The binder covered a mostly helical surface of a bacterial protein containing a bacteriophage tail tape measure C-terminal domain. A patch of phenylalanines lay there, bordered by acidic side chains and a largely polar loop.

Target sequence: MQIDLSQLIADMKAAASQALGNDVSVLRGFSERQLQAIAQQADFVASGILSGQISAETRDFFLDSLEDMTLNFVRTLRGLLMVTIEKVWNAMVGVIWQAISKVTQLVLPLPSLG

Starting minibinder, 79 residues: MTKKEKIAFFAKFLEGYKNFPPEEIEKNVKTIVKIFEDPKFSEEQIKIAASNLLGFEDGKMVDRALKFLKEIKNADDDN

Structure prediction before any mutation:
């Protein structure tokens, strides 16, 4: 089982747009390439968990990378207030964690900002 | 997993996370593993090397990376 990259990218865009209240793809600084990188990284982490290459003891490090990549994507968007950055980030991370949890069958605690 | 396999896995992860050239990442991971295995280096020196060679600025990220580096150190060699 692996993450559907196209679906995850679409879901992240939808979640970000819902949290923003507008189409995220029209904002200055929006990067489809960054979303593709996040989706690929999420799949890599999920695959590493399934294969056992990522142990339970080190899982937080690999998940932190996804949090950081997502924050960088949101902070690159122009014109957002801090509370909007936190809201968009929370929505996107929620989608990413759901995708990983589905394929790994783990219950991963959701992180949050704000 | 063998030590070599864990190094390759970590390098592939860092390539996706940091967007560094792949050949530089694998070289840097091998270097930090050698430093980590050398008893002459203190934990503080290892953290500084990891931060510089792997591009981690956040102390939490460095500390968590060390946990995976310990798994590499303890993995079976190919010998």
């Amino acid at each position: 089982m692996q993450i559907d990259l196209s679906q995850l990218i679409a879901d992240m865009k939808a979640a970000a747009s819902q949290a923003l209240g507008n189409d995220v793809s029209v904002l200055r600084g929006f990067s489809e390439r960054q979303l593709q990188a996040i989706a690929q990284q999420a799949d890599f982490v999920a695959s590493g968990i399934l294969s056992g290459q990522i142990s339970a003891e080190t899982r937080d490090f690999f998940l932190d990378s996804l949090e950081d990549m997502t924050l960088n994507f949101v902070r690159t968007l122009r014109g957002l207030l801090m509370v909007t950055i936190e809201k968009v980030w929370n929505a996107m991370v929620g989608v990413i964690w759901q995708a990983i949890s589905k394929v790994t069958q783990l219950v991963l605690p959701l992180p949050s900002l704000g | 997993m063998t030590k070599k396999e864990k190094i390759a896995f970590f390098a592939k992860f860092l390539e996706g996370y940091k967007n560094f050239p792949p050949e530089e990442i694998e070289k840097n991971v091998k270097t930090i593993v050698k430093i980590f295995e050398d008893p002459k280096f203190s934990e503080e020196q290892i953290k500084i090397a990891a931060s510089n060679l792997l591009g981690f600025e956040d102390g939490k990220m460095v500390d968590r990376a060390l946990k995976f580096l310990k798994e590499i150190k303890n993995a079976d060699d190919d010998n």

All structures and binding outcomes were computed predictions, not measurements. Each candidate added mutations to the running best binder, initially the starting design.

The first candidate was R64K/A65F, in helix 4. R64 had formed salt bridges with target D60 and D64, and both old residues had touched target F61. The predicted binding outlook was positive, and this became the running best. K64 kept only the D64 bridge, F65 lay against F61, and binder F10 reached target F62. Aromatic packing may have helped, though neither mutation was tested alone.

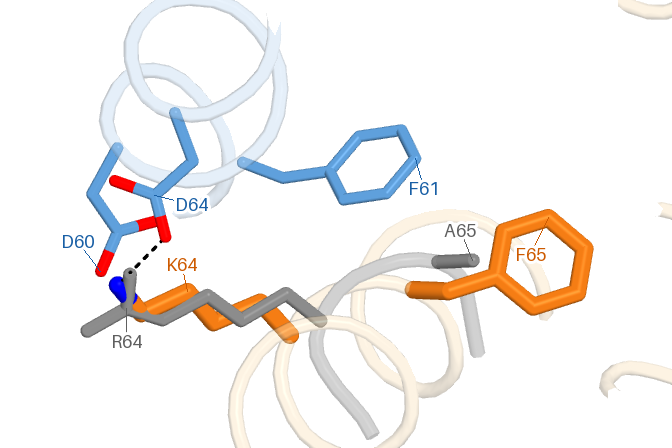
R64K/A65F beside target D60, F61 and D64, with old side chains gray, new ones orange and target residues blue. In every panel, a dashed line is a polar contact in that particular model; the text goes by what most predictions agree on, which may be fewer bonds.

F68Y added a hydroxyl to a helix 4 ring resting on target T58 and F62. The model said it strengthened the interface, and it was carried forward. Y68 had the same partners, so the contacts did not explain the gain.

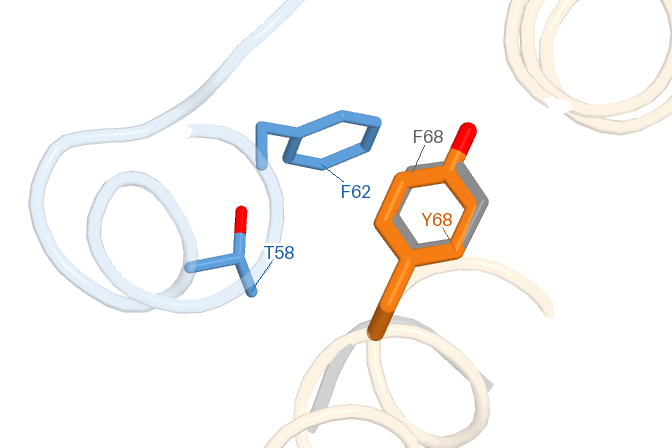
F68Y with target T58 and F62.

F10I/F13I/Y17S altered helix 1. F10 had touched target F61 and F62, F13 had nestled among Q41, F44, F61, F62 and S65, and Y17 had hydrogen-bonded to target D68. As a result of the mutations, predicted affinity decreased sharply. I10 kept its partners, but I13 retained only Q41 and F62, and S17 touched only target M69. The smaller side chains probably left the patch underfilled.

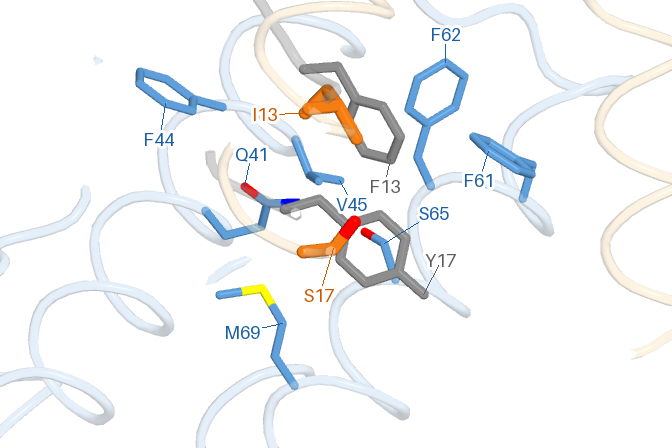
F13I/Y17S facing target Q41, F44, F61, F62 and M69.

F13Y/Y17H/E71D changed the ring amid the target's phenylalanines, the partner of target D68, and a helix 4 glutamate hydrogen-bonded to target S55. Against the running best, it lost heavily on predicted affinity. No reliable binding arrangement emerged, leaving the cause unresolved.

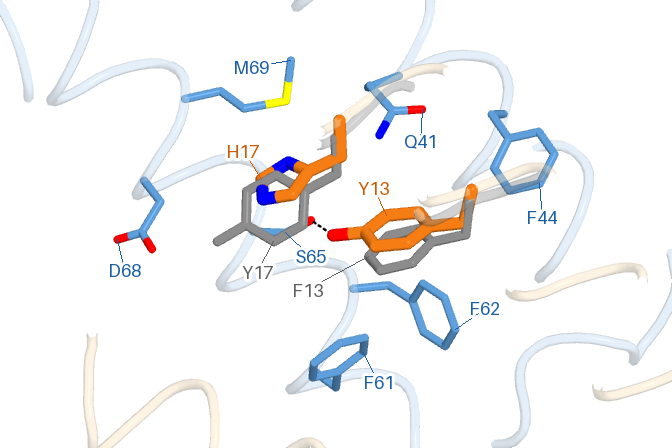
F13Y/Y17H near target F44, F61, F62 and D68.

K12Y/F13V/F56V replaced K12, which had leaned on target F44, the central F13, and loop residue F56, which had touched target F61. The modelled complex appeared far less stable than the running best. Its geometry was uncertain, but valine plausibly could not fill the space left by F13.

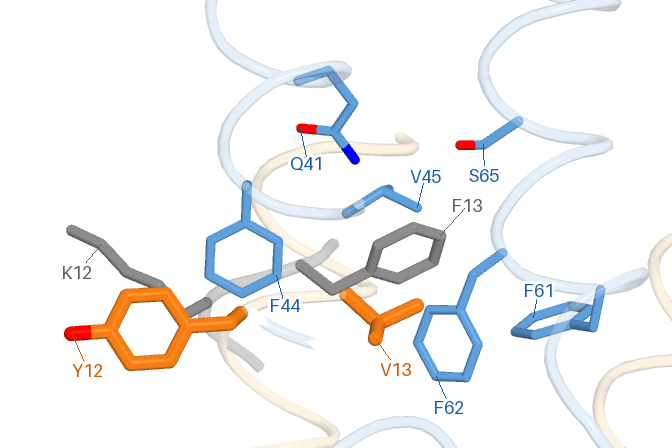
F13V/K12Y laid onto the earlier design's pose, near target Q41, F44, F61 and F62.

F13Y/F65T changed two rings that had both contacted target F61. In their new form, predicted binding appeared diminished. Y13 added hydrogen bonds to target S65 and the F62 backbone, while T65 only grazed F61. Lost packing, or the cost of burying a hydroxyl, may have outweighed those bonds.

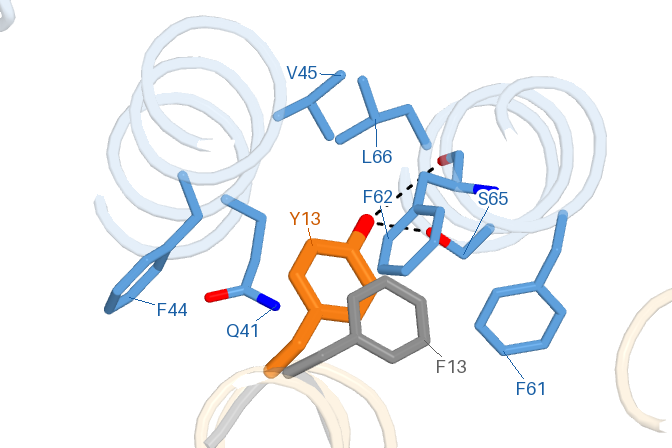
F13Y among target Q41, F44, V45, F61, F62 and S65.

E71F replaced the glutamate that had bonded to target S55 and touched T58, close to the like-charged E57. The predicted outlook was strongly negative. F71 still touched T58 but lacked the hydrogen bond, and binder K67 shifted from target D60 to E57. The polar link to this loop was probably worth more than relief from charge repulsion.

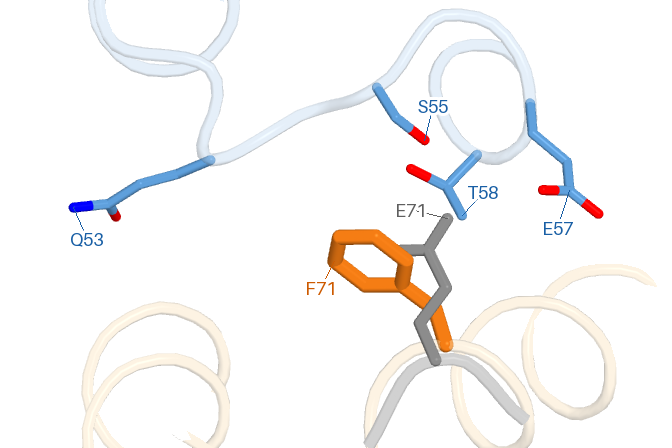
E71F beside target Q53, S55, E57 and T58.

G59E changed a helix 4 glycine with no lasting target contact. The model said it left the interface about as strong, and it was not kept. E59 also stayed clear of the target, which likely explained the tie.

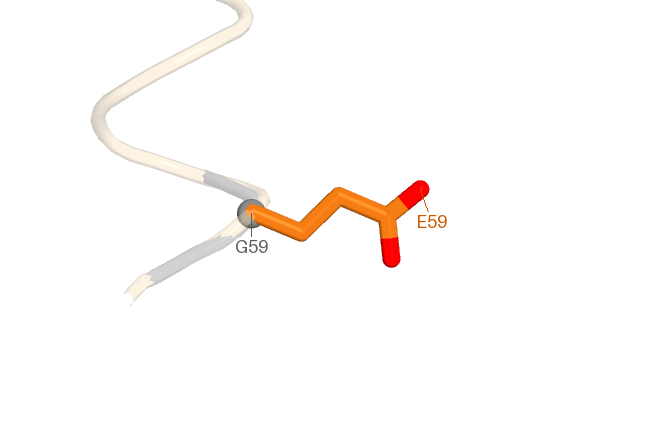
G59E, with no target residue near enough to draw.

G16E/F56I/Y68G involved G16, which had brushed target Q41 and M69, F56 on target F61, and Y68 on target T58 and F62. As a result, computed affinity fell steeply. The binder could not be placed with confidence. Removing two rings may have stripped away packing, and glycine may also have loosened helix 4.

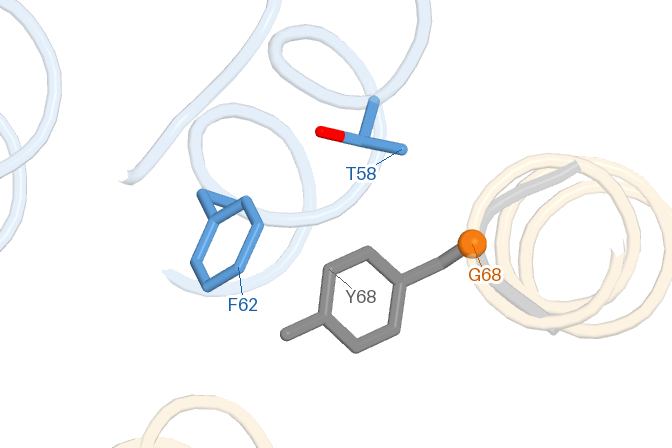
Y68G opposite target T58 and F62.

F9K/F13Y/K64E came next. F9 had lain against target F44, G48, Q53, I54 and F62, F13 on the aromatic patch, and K64 in a salt bridge with target D64. The variant lost to the running best on predicted affinity by a wide margin. No dependable pose was found, though lysine in a greasy site and glutamate facing acids were both plausible liabilities.

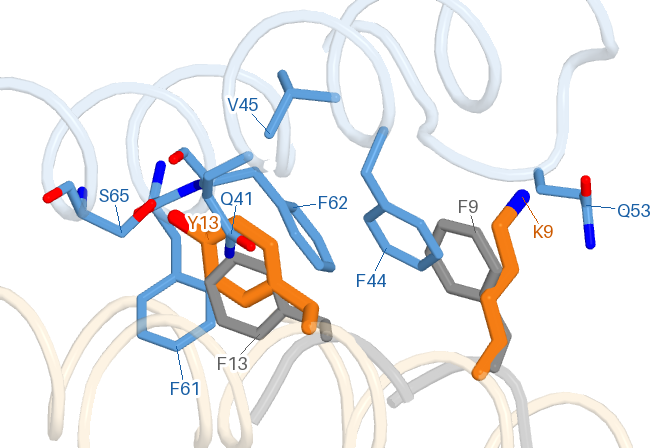
F13Y/F9K laid onto the earlier design's pose, near target F44, Q53, F61 and F62.

K12T/E71D shortened the lysine on target F44 and the glutamate on target S55 and T58. With these mutations present, modelled binding appeared greatly diminished. T12 still touched F44, and D71 still bonded to S55 but no longer reached T58. Side-chain length may have mattered, although so modest a contact change did not fully explain the drop.

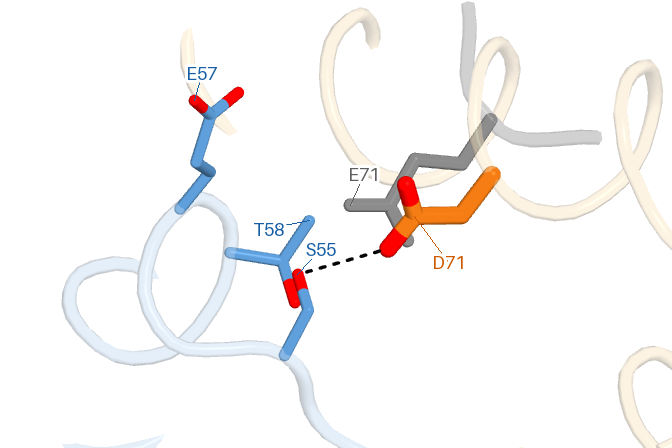
E71D with target S55, E57 and T58.

I46V trimmed a helix 3 residue that had made no regular contact with the target. The predicted outlook was neutral, and the running best stood. V46 made no contact either, and the binder presumably tolerated the missing methyl group.

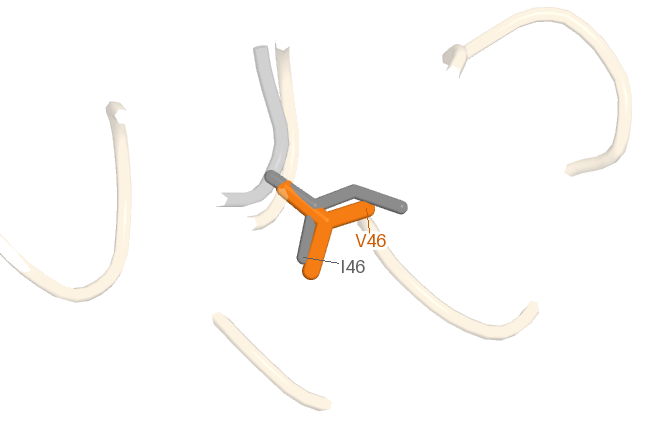
I46V, with no target residue in drawing range.

F9Y/G16D changed the helix 1 ring lodged by target F44 and I54, and the glycine skimming target Q41 and M69. The model said it weakened the interface severely. Y9 kept its partners and bonded to the F44 backbone, while D16 made only glancing contact. The contacts offered no clear cause, though taking polar groups out of water might have been costly.

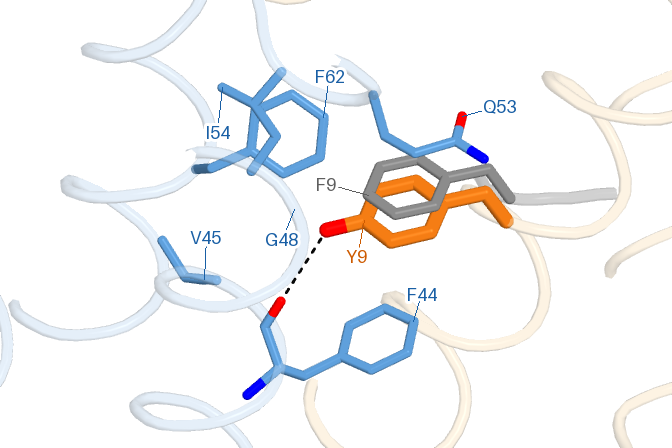
F9Y among target F44, G48, Q53, I54 and F62.

A75S altered a loop residue near the binder's C terminus that had no persistent target partner. Expected affinity held roughly level, and the mutation was not adopted here. S75 likewise found no partner, consistent with a position outside the interface.

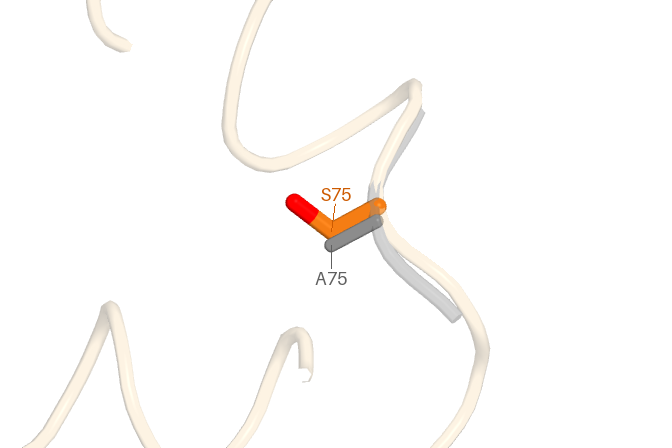
A75S, with no target residue close enough to show.

M1D/K12F/Y17L replaced M1, which had touched target Q53, K12 on target F44, and Y17 on target S65, D68 and M69. Carrying these mutations, the modelled complex appeared much less stable than the running best. Its contacts could not be trusted, but leucine's inability to hydrogen-bond with D68 was one possible cause.

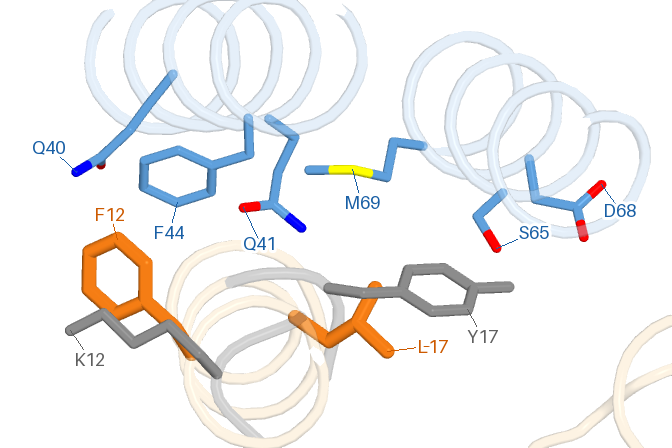
Y17L/K12F near target F44, S65, D68 and M69.

A11I/S51R/A75S changed positions in helix 1, helix 3 and the terminal loop, none in sustained contact with the target. Predicted binding appeared enhanced, and this became the running best. The new residues also stayed off the target. Elsewhere, binder Y68 gained target F61, binder F10 lost target F62, and binder K67 traded its bridge with target D60 for a hydrogen bond to the E57 backbone. Since A75S alone had tied, A11I or S51R perhaps adjusted how the helices sat.

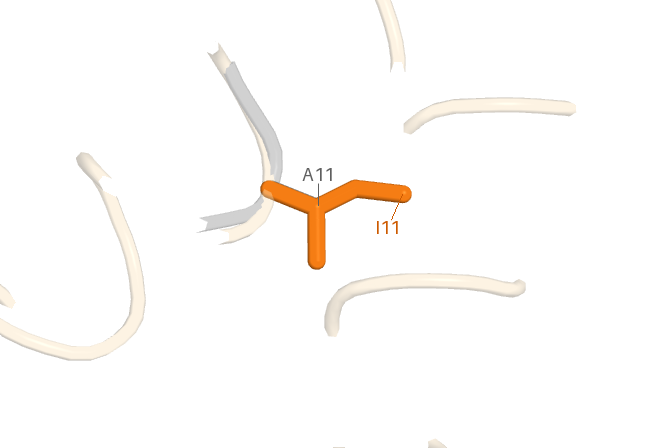
A11I, with no target residue near enough to appear.

Y17Q/F56Y/E71N changed the binder's partners for target D68, F61 and S55, respectively. The computed outlook was strongly negative. Q17 bonded to target Q41 and the S65 backbone instead of D68, Y56 stayed on F61, and N71 lost S55. Binder F13 also slipped off F61. The new bonds apparently could not make up for these losses.

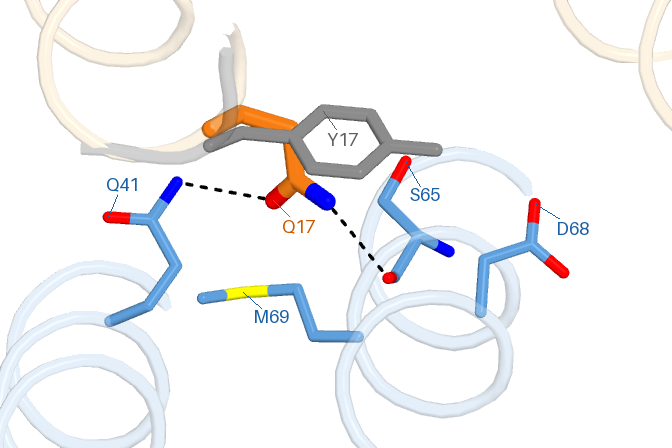
Y17Q with target Q41, S65, D68 and M69.

F10E/K64E put acids where F10 had touched target F61 and K64 had paired with target D64. Against the running best, it lost badly on predicted affinity. E10 remained against F61, while E64 sat near target D60 and D64 without a salt bridge. Repulsion and a charge on the hydrophobic patch probably both contributed.

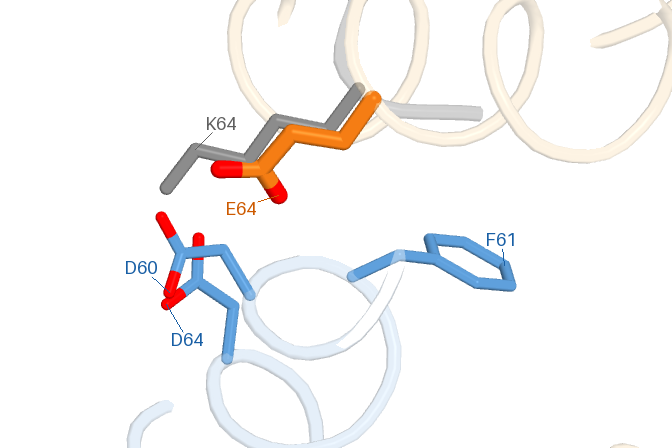
K64E facing target D60, F61 and D64.

The overall best design carried A11I/S51R/R64K/A65F/F68Y/A75S. It was predicted to bind far better than the start, with a confidently modelled interface.

Final sequence: MTKKEKIAFFIKFLEGYKNFPPEEIEKNVKTIVKIFEDPKFSEEQIKIAARNLLGFEDGKMVDKFLKYLKEIKNSDDDN

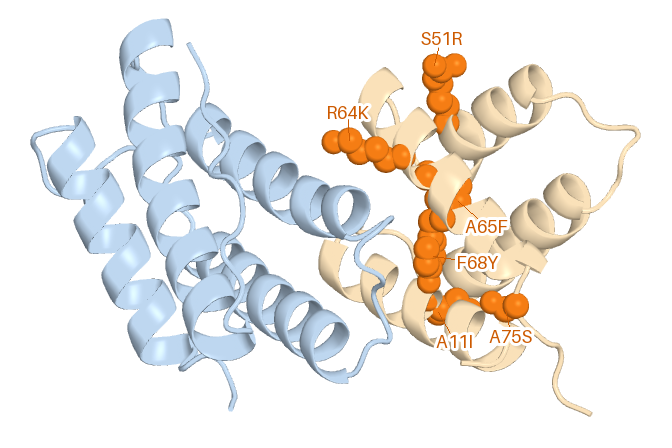
The final complex, with the target pale blue, the binder pale orange and side chains that differ from the start as orange spheres.

The predictions favored a binder that covered target F44, F61 and F62 with aromatic rings: F9, F10 and F13 from helix 1, F56 from a loop, and F65 and Y68 from helix 4. At the rim, they favored binder Y17 bonded to target D68, a positive residue at binder position 64 facing target D60 and D64, and binder E71 reaching both target S55 and T58. Among these positions, only 68 and 71 were tested alone, so the other preferences rested on combined mutations. Positions away from the interface were more forgiving. The changes to avoid were shrinking the aromatic residues, adding hydroxyls at 9 or 13, placing charges on the hydrophobic patch, making position 64 acidic, and replacing E71.